The target is a UVR domain-containing protein from Halobacteriales.

Target sequence: MARDYPKEAPAGVPPEDRERARELQHELVVLKARLESATFDQQEAYRRAIRDRREELRSLVETDT

Starting nanobody, numbered sequentially along the chain: QVQLVESGGGLVQPGGSLRLSCAASGSTSGILLVGWYRQAPGEQRESVASMTGSGRTSYADSVKGRFTISRDNAKNTVALQMNSLKPEDTAVYYCHAFALVGIGWDDYWGQGTQVTVSS

Here is the predicted structure of the unmutated complex.
Amino acid sequence: MARDYPKEAPAGVPPEDRERARELQHELVVLKARLESATFDQQEAYRRAIRDRREELRSLVETDT
Amino acid sequence: QVQLVESGGGLVQPGGSLRLSCAASGSTSGILLVGWYRQAPGEQRESVASMTGSGRTSYADSVKGRFTISRDNAKNTVALQMNSLKPEDTAVYYCHAFALVGIGWDDYWGQGTQVTVSS
Repeated sequence: MARDYPKEAPAGVPPEDRERARELQHELVVLKARLESATFDQQEAYRRAIRDRREELRSLVETDT
Repeated sequence: QVQLVESGGGLVQPGGSLRLSCAASGSTSGILLVGWYRQAPGEQRESVASMTGSGRTSYADSVKGRFTISRDNAKNTVALQMNSLKPEDTAVYYCHAFALVGIGWDDYWGQGTQVTVSS
């Protein structure tokens, strides 16, 4: 149990999107850890990857707005 | 929201030193990376120094050995000690944070502080 990620989808995610939301949350945990160990040249790429997953995750939560 | 406020810029002669400081406020518990960027007229903004949440530092080759990034977690401040300054270090320096705030992960920037190295 070396990693920590959510076992439940965020509130407000429709049932059909819950598996994708959990995948994105898991990927975010991994990417944040990689940013911690990233070389200077890798940091921008990891920031972009984190931002992209967060944007997708946010879009799943706010589909009714 | 993360708010970043820089201070410490100014005019200095070649070979001189300056210490920039950046105060971070707001939702600072979500910060994954802090650092400094600079932009000279007509050039793209470039990364100068960074520090991860664990405190690991990285520097651009052009400033290694001359610039040192440090932080004070109790005061939520990040500093850039700039020694042996050269005219080519002339630029607007921006404090940077990459953080989770409300609507997502994003890059946050201060207003910038001018550093001019000229005789």

Nothing here was measured; all structures and outcomes are computational predictions.

## Mutant 1: Y59M, D107N

Together, Y59M and D107N were predicted to be harmful. In the starting nanobody, CDR2's Y59 only grazed target F40, but CDR3's D107 formed salt bridges with target R47 and R51. The mutant could not be placed confidently on the target. Losing the negative charge is the likelier cause, though neither change was tested alone.

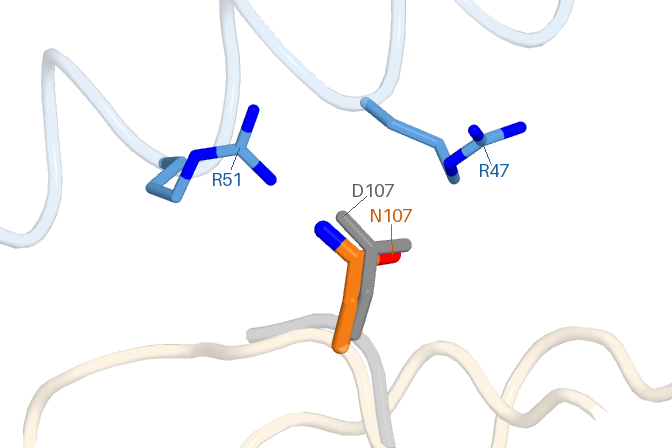
D107N laid onto the earlier pose near target R47 and R51, with the old side chain gray, the new one orange and target residues blue. These views use one predicted model apiece and draw its polar contacts as dashes; the text counts only contacts that most of the models share.

## Mutant 2: G53K

With G53K in CDR2, the modelled interaction got weaker. The glycine had lightly touched target E36. A lysine near a glutamate looks attractive, but no reliable binding arrangement emerged, and the contacts do not explain why.

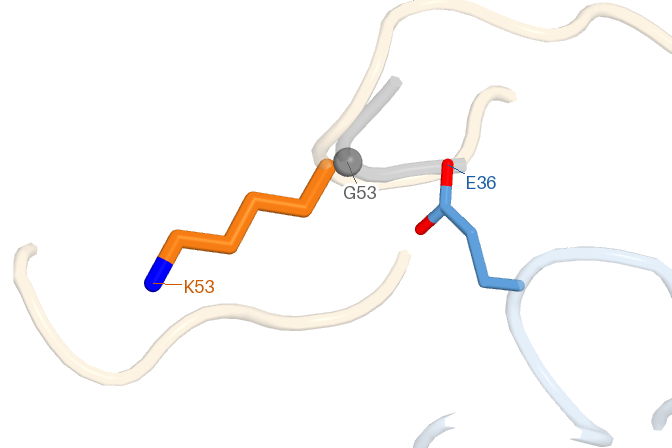
G53K beside target E36.

## Mutant 3: S58N

S58N, also in CDR2, was inferior by the score. The serine had rested against target F40. Asparagine is somewhat larger and still polar, but the mutant's placement was too uncertain to show what it disturbed.

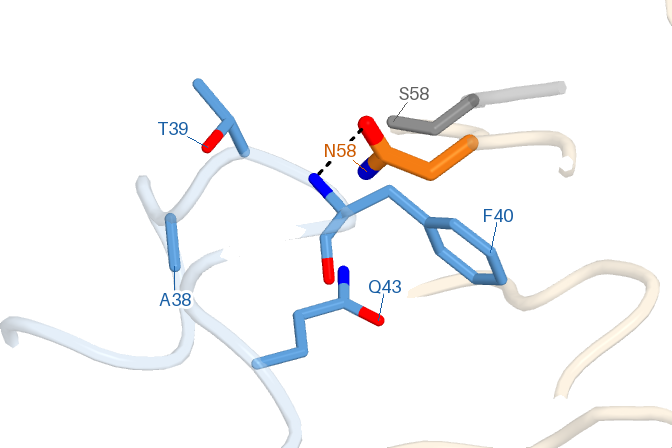
S58N with target A38, T39, F40 and Q43.

## Mutant 4: L32R, T52Y

The pair L32R and T52Y was predicted to be deleterious. CDR1's L32 had packed against target K32 and L35, while CDR2's T52 hydrogen-bonded to target E36. No convincing complex formed. Arginine may have been repelled by the target lysine, or tyrosine may have been too long to preserve the hydrogen bond.

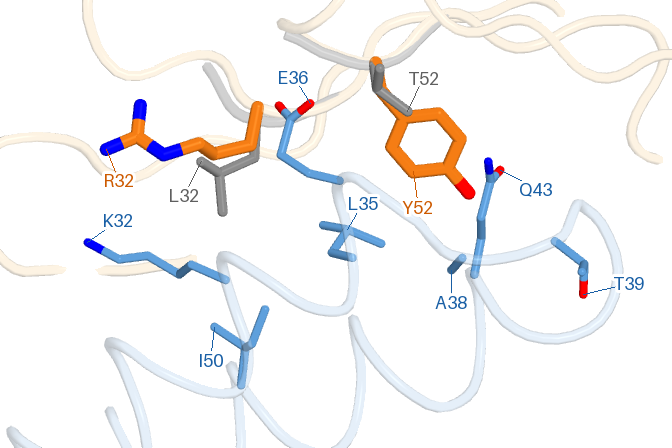
L32R and T52Y laid onto the earlier pose, with target residues including K32, L35 and E36.

## Mutant 5: G104R

G104R in CDR3 was predicted to be neutral. Where glycine had brushed target R54, arginine made a salt bridge with target E55 but also approached the positive target R58. Attraction and repulsion may have cancelled. The starting design remained the running best.

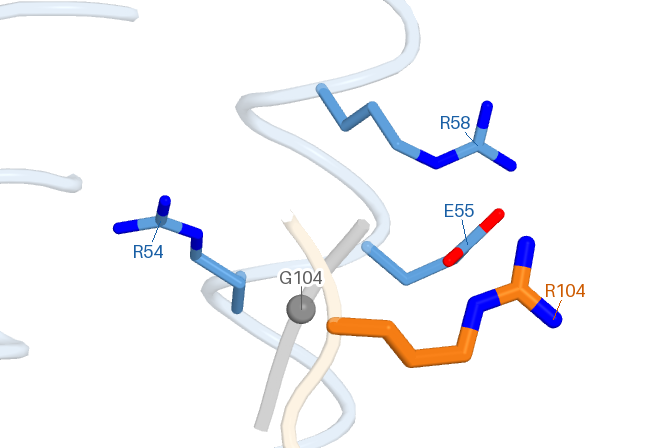
G104R among target R54, E55 and R58.

## Mutant 6: S58W, F98Y, W105Q

Combining S58W, F98Y and W105Q weakened the modelled interaction. In CDR3, F98 had nestled against target L35, R47 and I50, and W105 against target K32 and I50. Making both more polar may have spoiled hydrophobic packing, while tryptophan at binder position 58 may have crowded target F40. The new contacts could not be established.

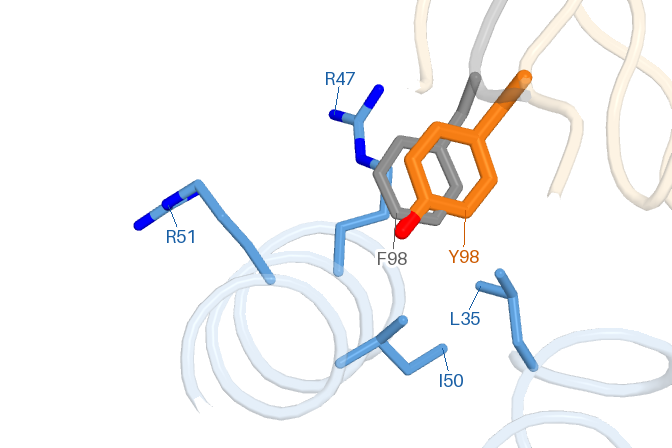
F98Y with target L35, R47, I50 and R51.

## Mutant 7: T52S, S54R, H96S

The mutant carrying T52S, S54R and H96S was inferior by the score, and its placement was unreliable. CDR2's T52 and S54 had both hydrogen-bonded to target E36, and CDR3's H96 had leaned on target R47. The smaller serines plausibly gave up packing, while arginine replaced a short hydrogen-bond donor with a long, flexible one.

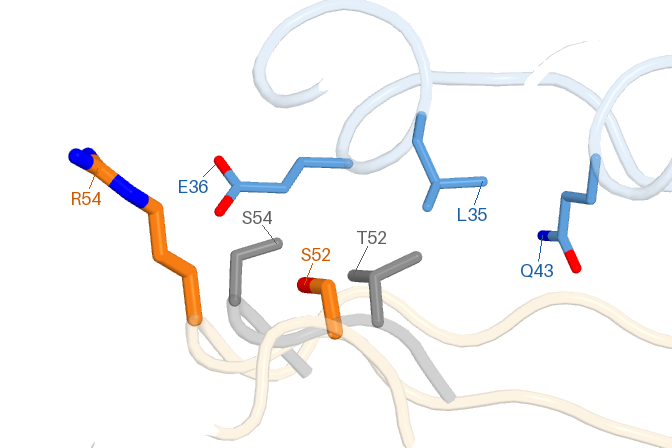
T52S and S54R near target L35, E36 and Q43.

## Mutant 8: T52V, F98G, D107E

T52V, F98G and D107E were jointly predicted to be harmful, leaving no dependable pose. Valine lacks the hydroxyl that threonine offered target E36, and glycine removed the ring lying against target L35, R47 and I50. Glutamate kept the charge facing target R47 and R51 but lengthened its reach. Any of these could have contributed.

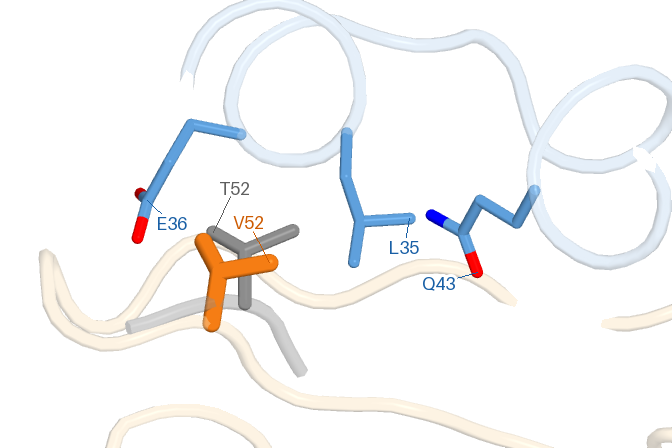
T52V near target L35, E36 and Q43.

## Mutant 9: D106K

The charge reversal D106K was predicted to be deleterious. This CDR3 aspartate had made only marginal contact with target R51, yet the mutant found no clear position on the target. A positive side chain is probably unwelcome beside such an arginine-rich surface.

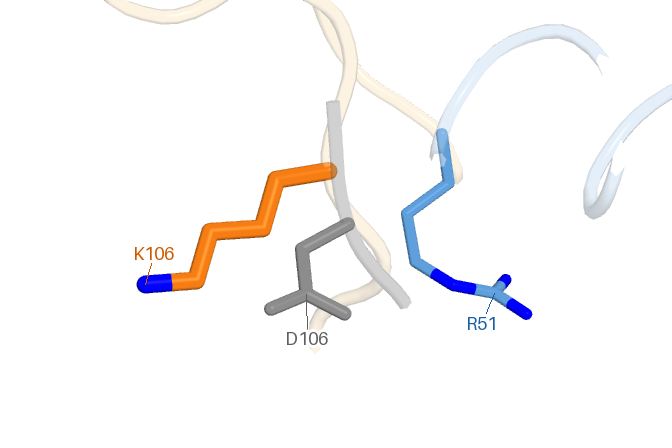
D106K beside target R51.

## Mutant 10: S58Y, Y59W

After S58Y and Y59W, the modelled interaction was weaker. Binder S58 had packed against target F40, with Y59 just reaching it. Larger aromatic side chains might seem suited to a phenylalanine, but the complex became uncertain, perhaps for lack of room.

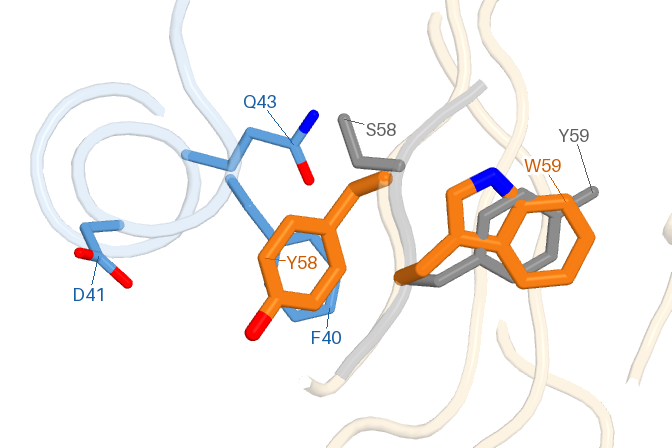
S58Y and Y59W laid onto the earlier pose near target F40, D41 and Q43.

## Mutant 11: R56Y, Y59D, F98L

By the score, the combination of R56Y, Y59D and F98L was inferior. CDR2's R56 had hydrogen-bonded to the backbone of target E36 and A38, a pattern tyrosine would struggle to reproduce. The other changes put a charge near target F40 and removed the ring beside target I50. Without a trustworthy pose, each remains a possible cause.

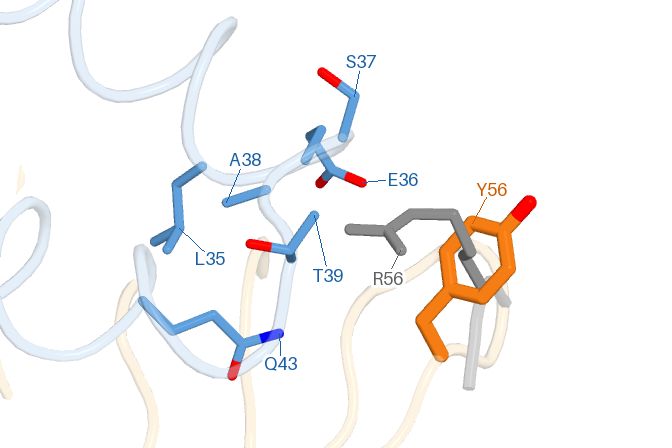
R56Y with target residues including E36, S37 and A38.

## Mutant 12: S50Y, G104A

S50Y with G104A was predicted to be harmful. CDR2's S50 had sat against target F40 and hydrogen-bonded to target Q43, whereas binder G104 hardly met the target. The mutant did not settle into a credible complex, possibly because tyrosine overfilled the serine's space, although alanine could also have restricted CDR3.

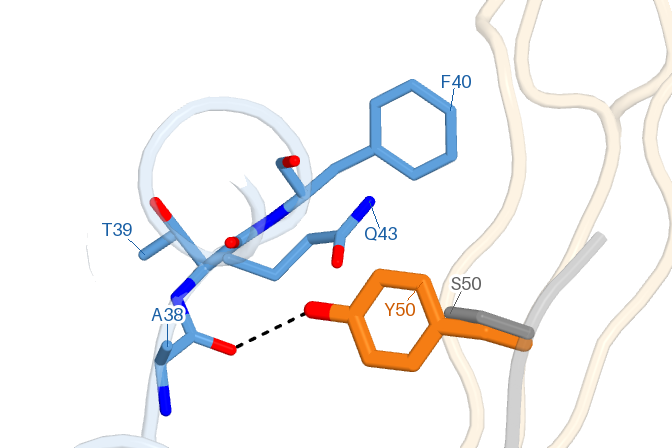
S50Y with target A38, T39, F40 and Q43.

## Mutant 13: R56K, F98R

R56K and F98R made the modelled interaction weaker and left its geometry unresolved. Lysine keeps the charge but lacks arginine's branched hydrogen-bonding group, useful against the target backbone. Arginine at binder position 98 would bring positive charge toward target R47 and the hydrophobic L35 and I50. The running best was still the starting design.

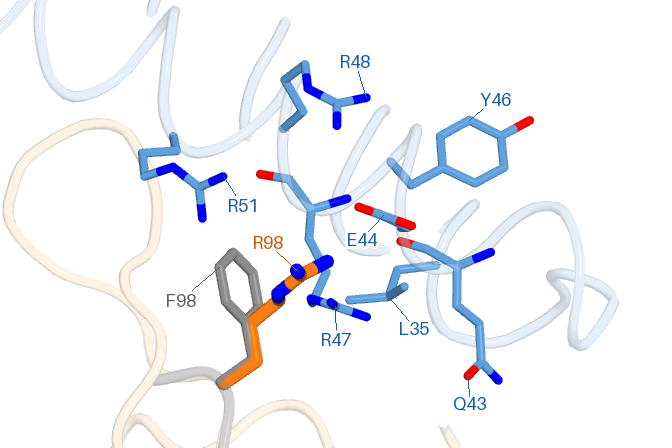
F98R laid onto the earlier pose, with target residues including L35, R47 and R51.

## Mutant 14: S58N, I103S

Together, S58N and I103S were predicted to be beneficial. Binder N58 kept the packing on target F40 and added a hydrogen bond to the backbone of target A38. In CDR3, I103 had simply rested on target R58; serine hydrogen-bonded to that arginine and, through a backbone contact, to target R54.

Since S58N alone had been unfavorable, the gain probably came from I103S or from the pairing. A small polar residue may suit these arginines better than a hydrophobic one. Both changes entered the running best.

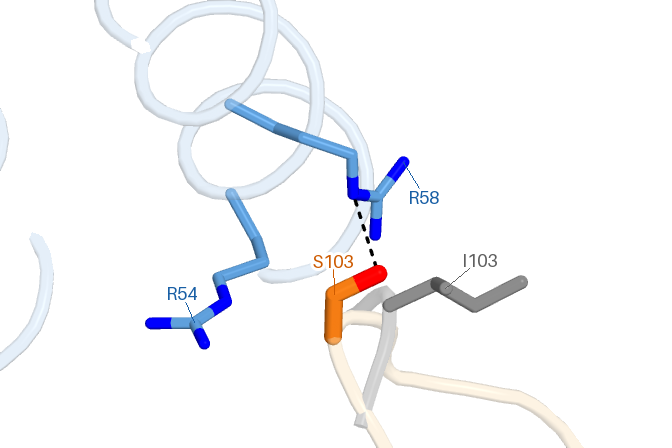
I103S with target R54 and R58.

## Mutant 15: W105Y

W105Y strengthened the modelled interaction and was carried forward. In the running best, the tryptophan had packed against target K32, I50, R51 and R54. Tyrosine retained those contacts and added a hydrogen bond to target K32, while binder L100 gained packing on target R54. The smaller ring may have let CDR3 settle more closely.

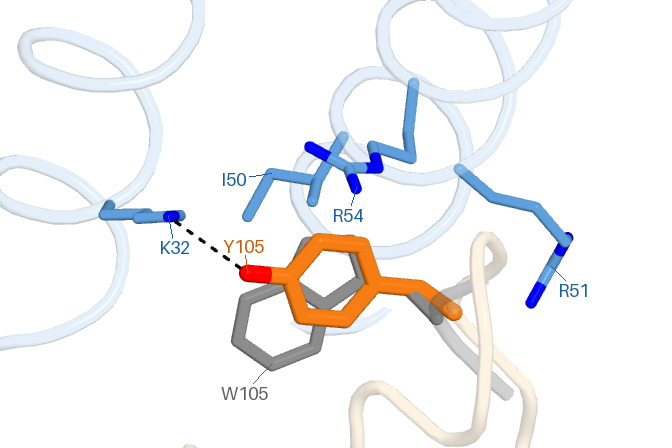
W105Y among target K32, I50, R51 and R54.

## Mutant 16: G53K, S54N, G104T

The set G53K, S54N and G104T was predicted to be helpful, and all were kept. Binder K53 made a backbone hydrogen bond with target E36, which glycine had only grazed. Binder N54 replaced serine's hydrogen bond to that glutamate with a backbone one and packed against it. Binder T104 stayed peripheral, skimming target R54 and R58.

A closer fit around target E36 may explain the gain, but no single change can be credited. G53K had been unfavorable alone in the starting design, so its effect may depend on the surrounding sequence.

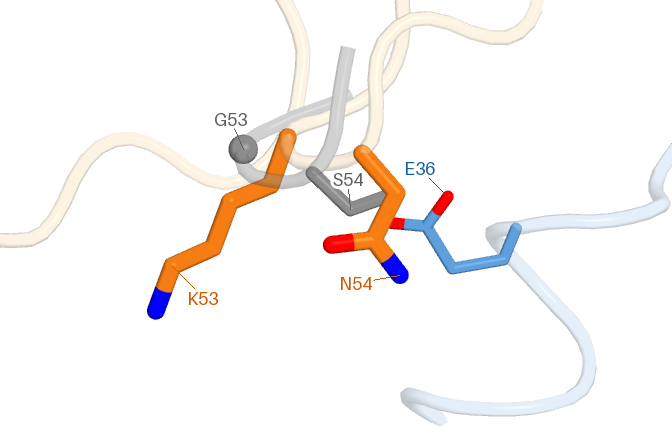
S54N and G53K beside target E36.

## The final design

Mutant 16 was the overall best, carrying G53K, S54N, S58N, I103S, G104T and W105Y. It was far superior to the start by the score, though its predicted interface was only moderately confident.

Final sequence: QVQLVESGGGLVQPGGSLRLSCAASGSTSGILLVGWYRQAPGEQRESVASMTKNGRTNYADSVKGRFTISRDNAKNTVALQMNSLKPEDTAVYYCHAFALVGSTYDDYWGQGTQVTVSS

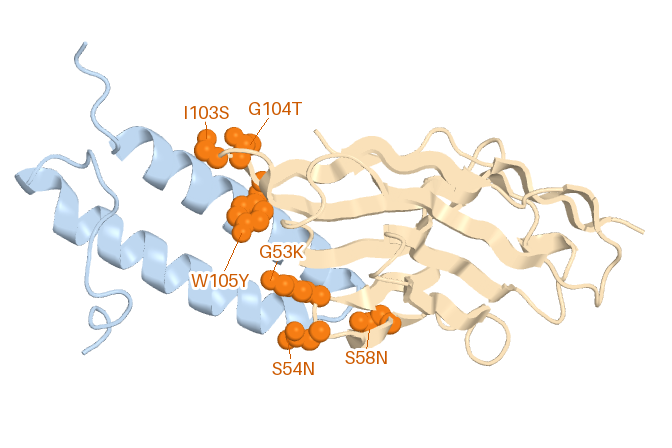
The final complex, with the target pale blue, the binder pale orange and side chains that differ from the start as orange spheres.

## What the target wants

Along the target's arginine-rich helix, the predictions favor acidic and small polar partners. In the final model, binder D107 formed salt bridges with target R47 and R51, D106 paired with target R51, and S103 met target R54 and R58. Aromatic rings at binder 98 and 105 covered the area around target I50. The hydrogen bonds from Y105 to target K32 and from S103 to target R58 did not persist, so their packing looks more dependable.

In CDR2, the predictions favor compact polar side chains: T52 and N54 at target E36, supported by a backbone bond at binder 53, S50 at target Q43, and N58 at target A38 and F40. CDR1's L32 supplies packing on target K32 and L35.

They discourage positive charge at binder 106. Less certainly, because these changes came in groups, they also discourage bulky rings at binder 50, 52 or 58, replacing F98, and removing the charge of D107.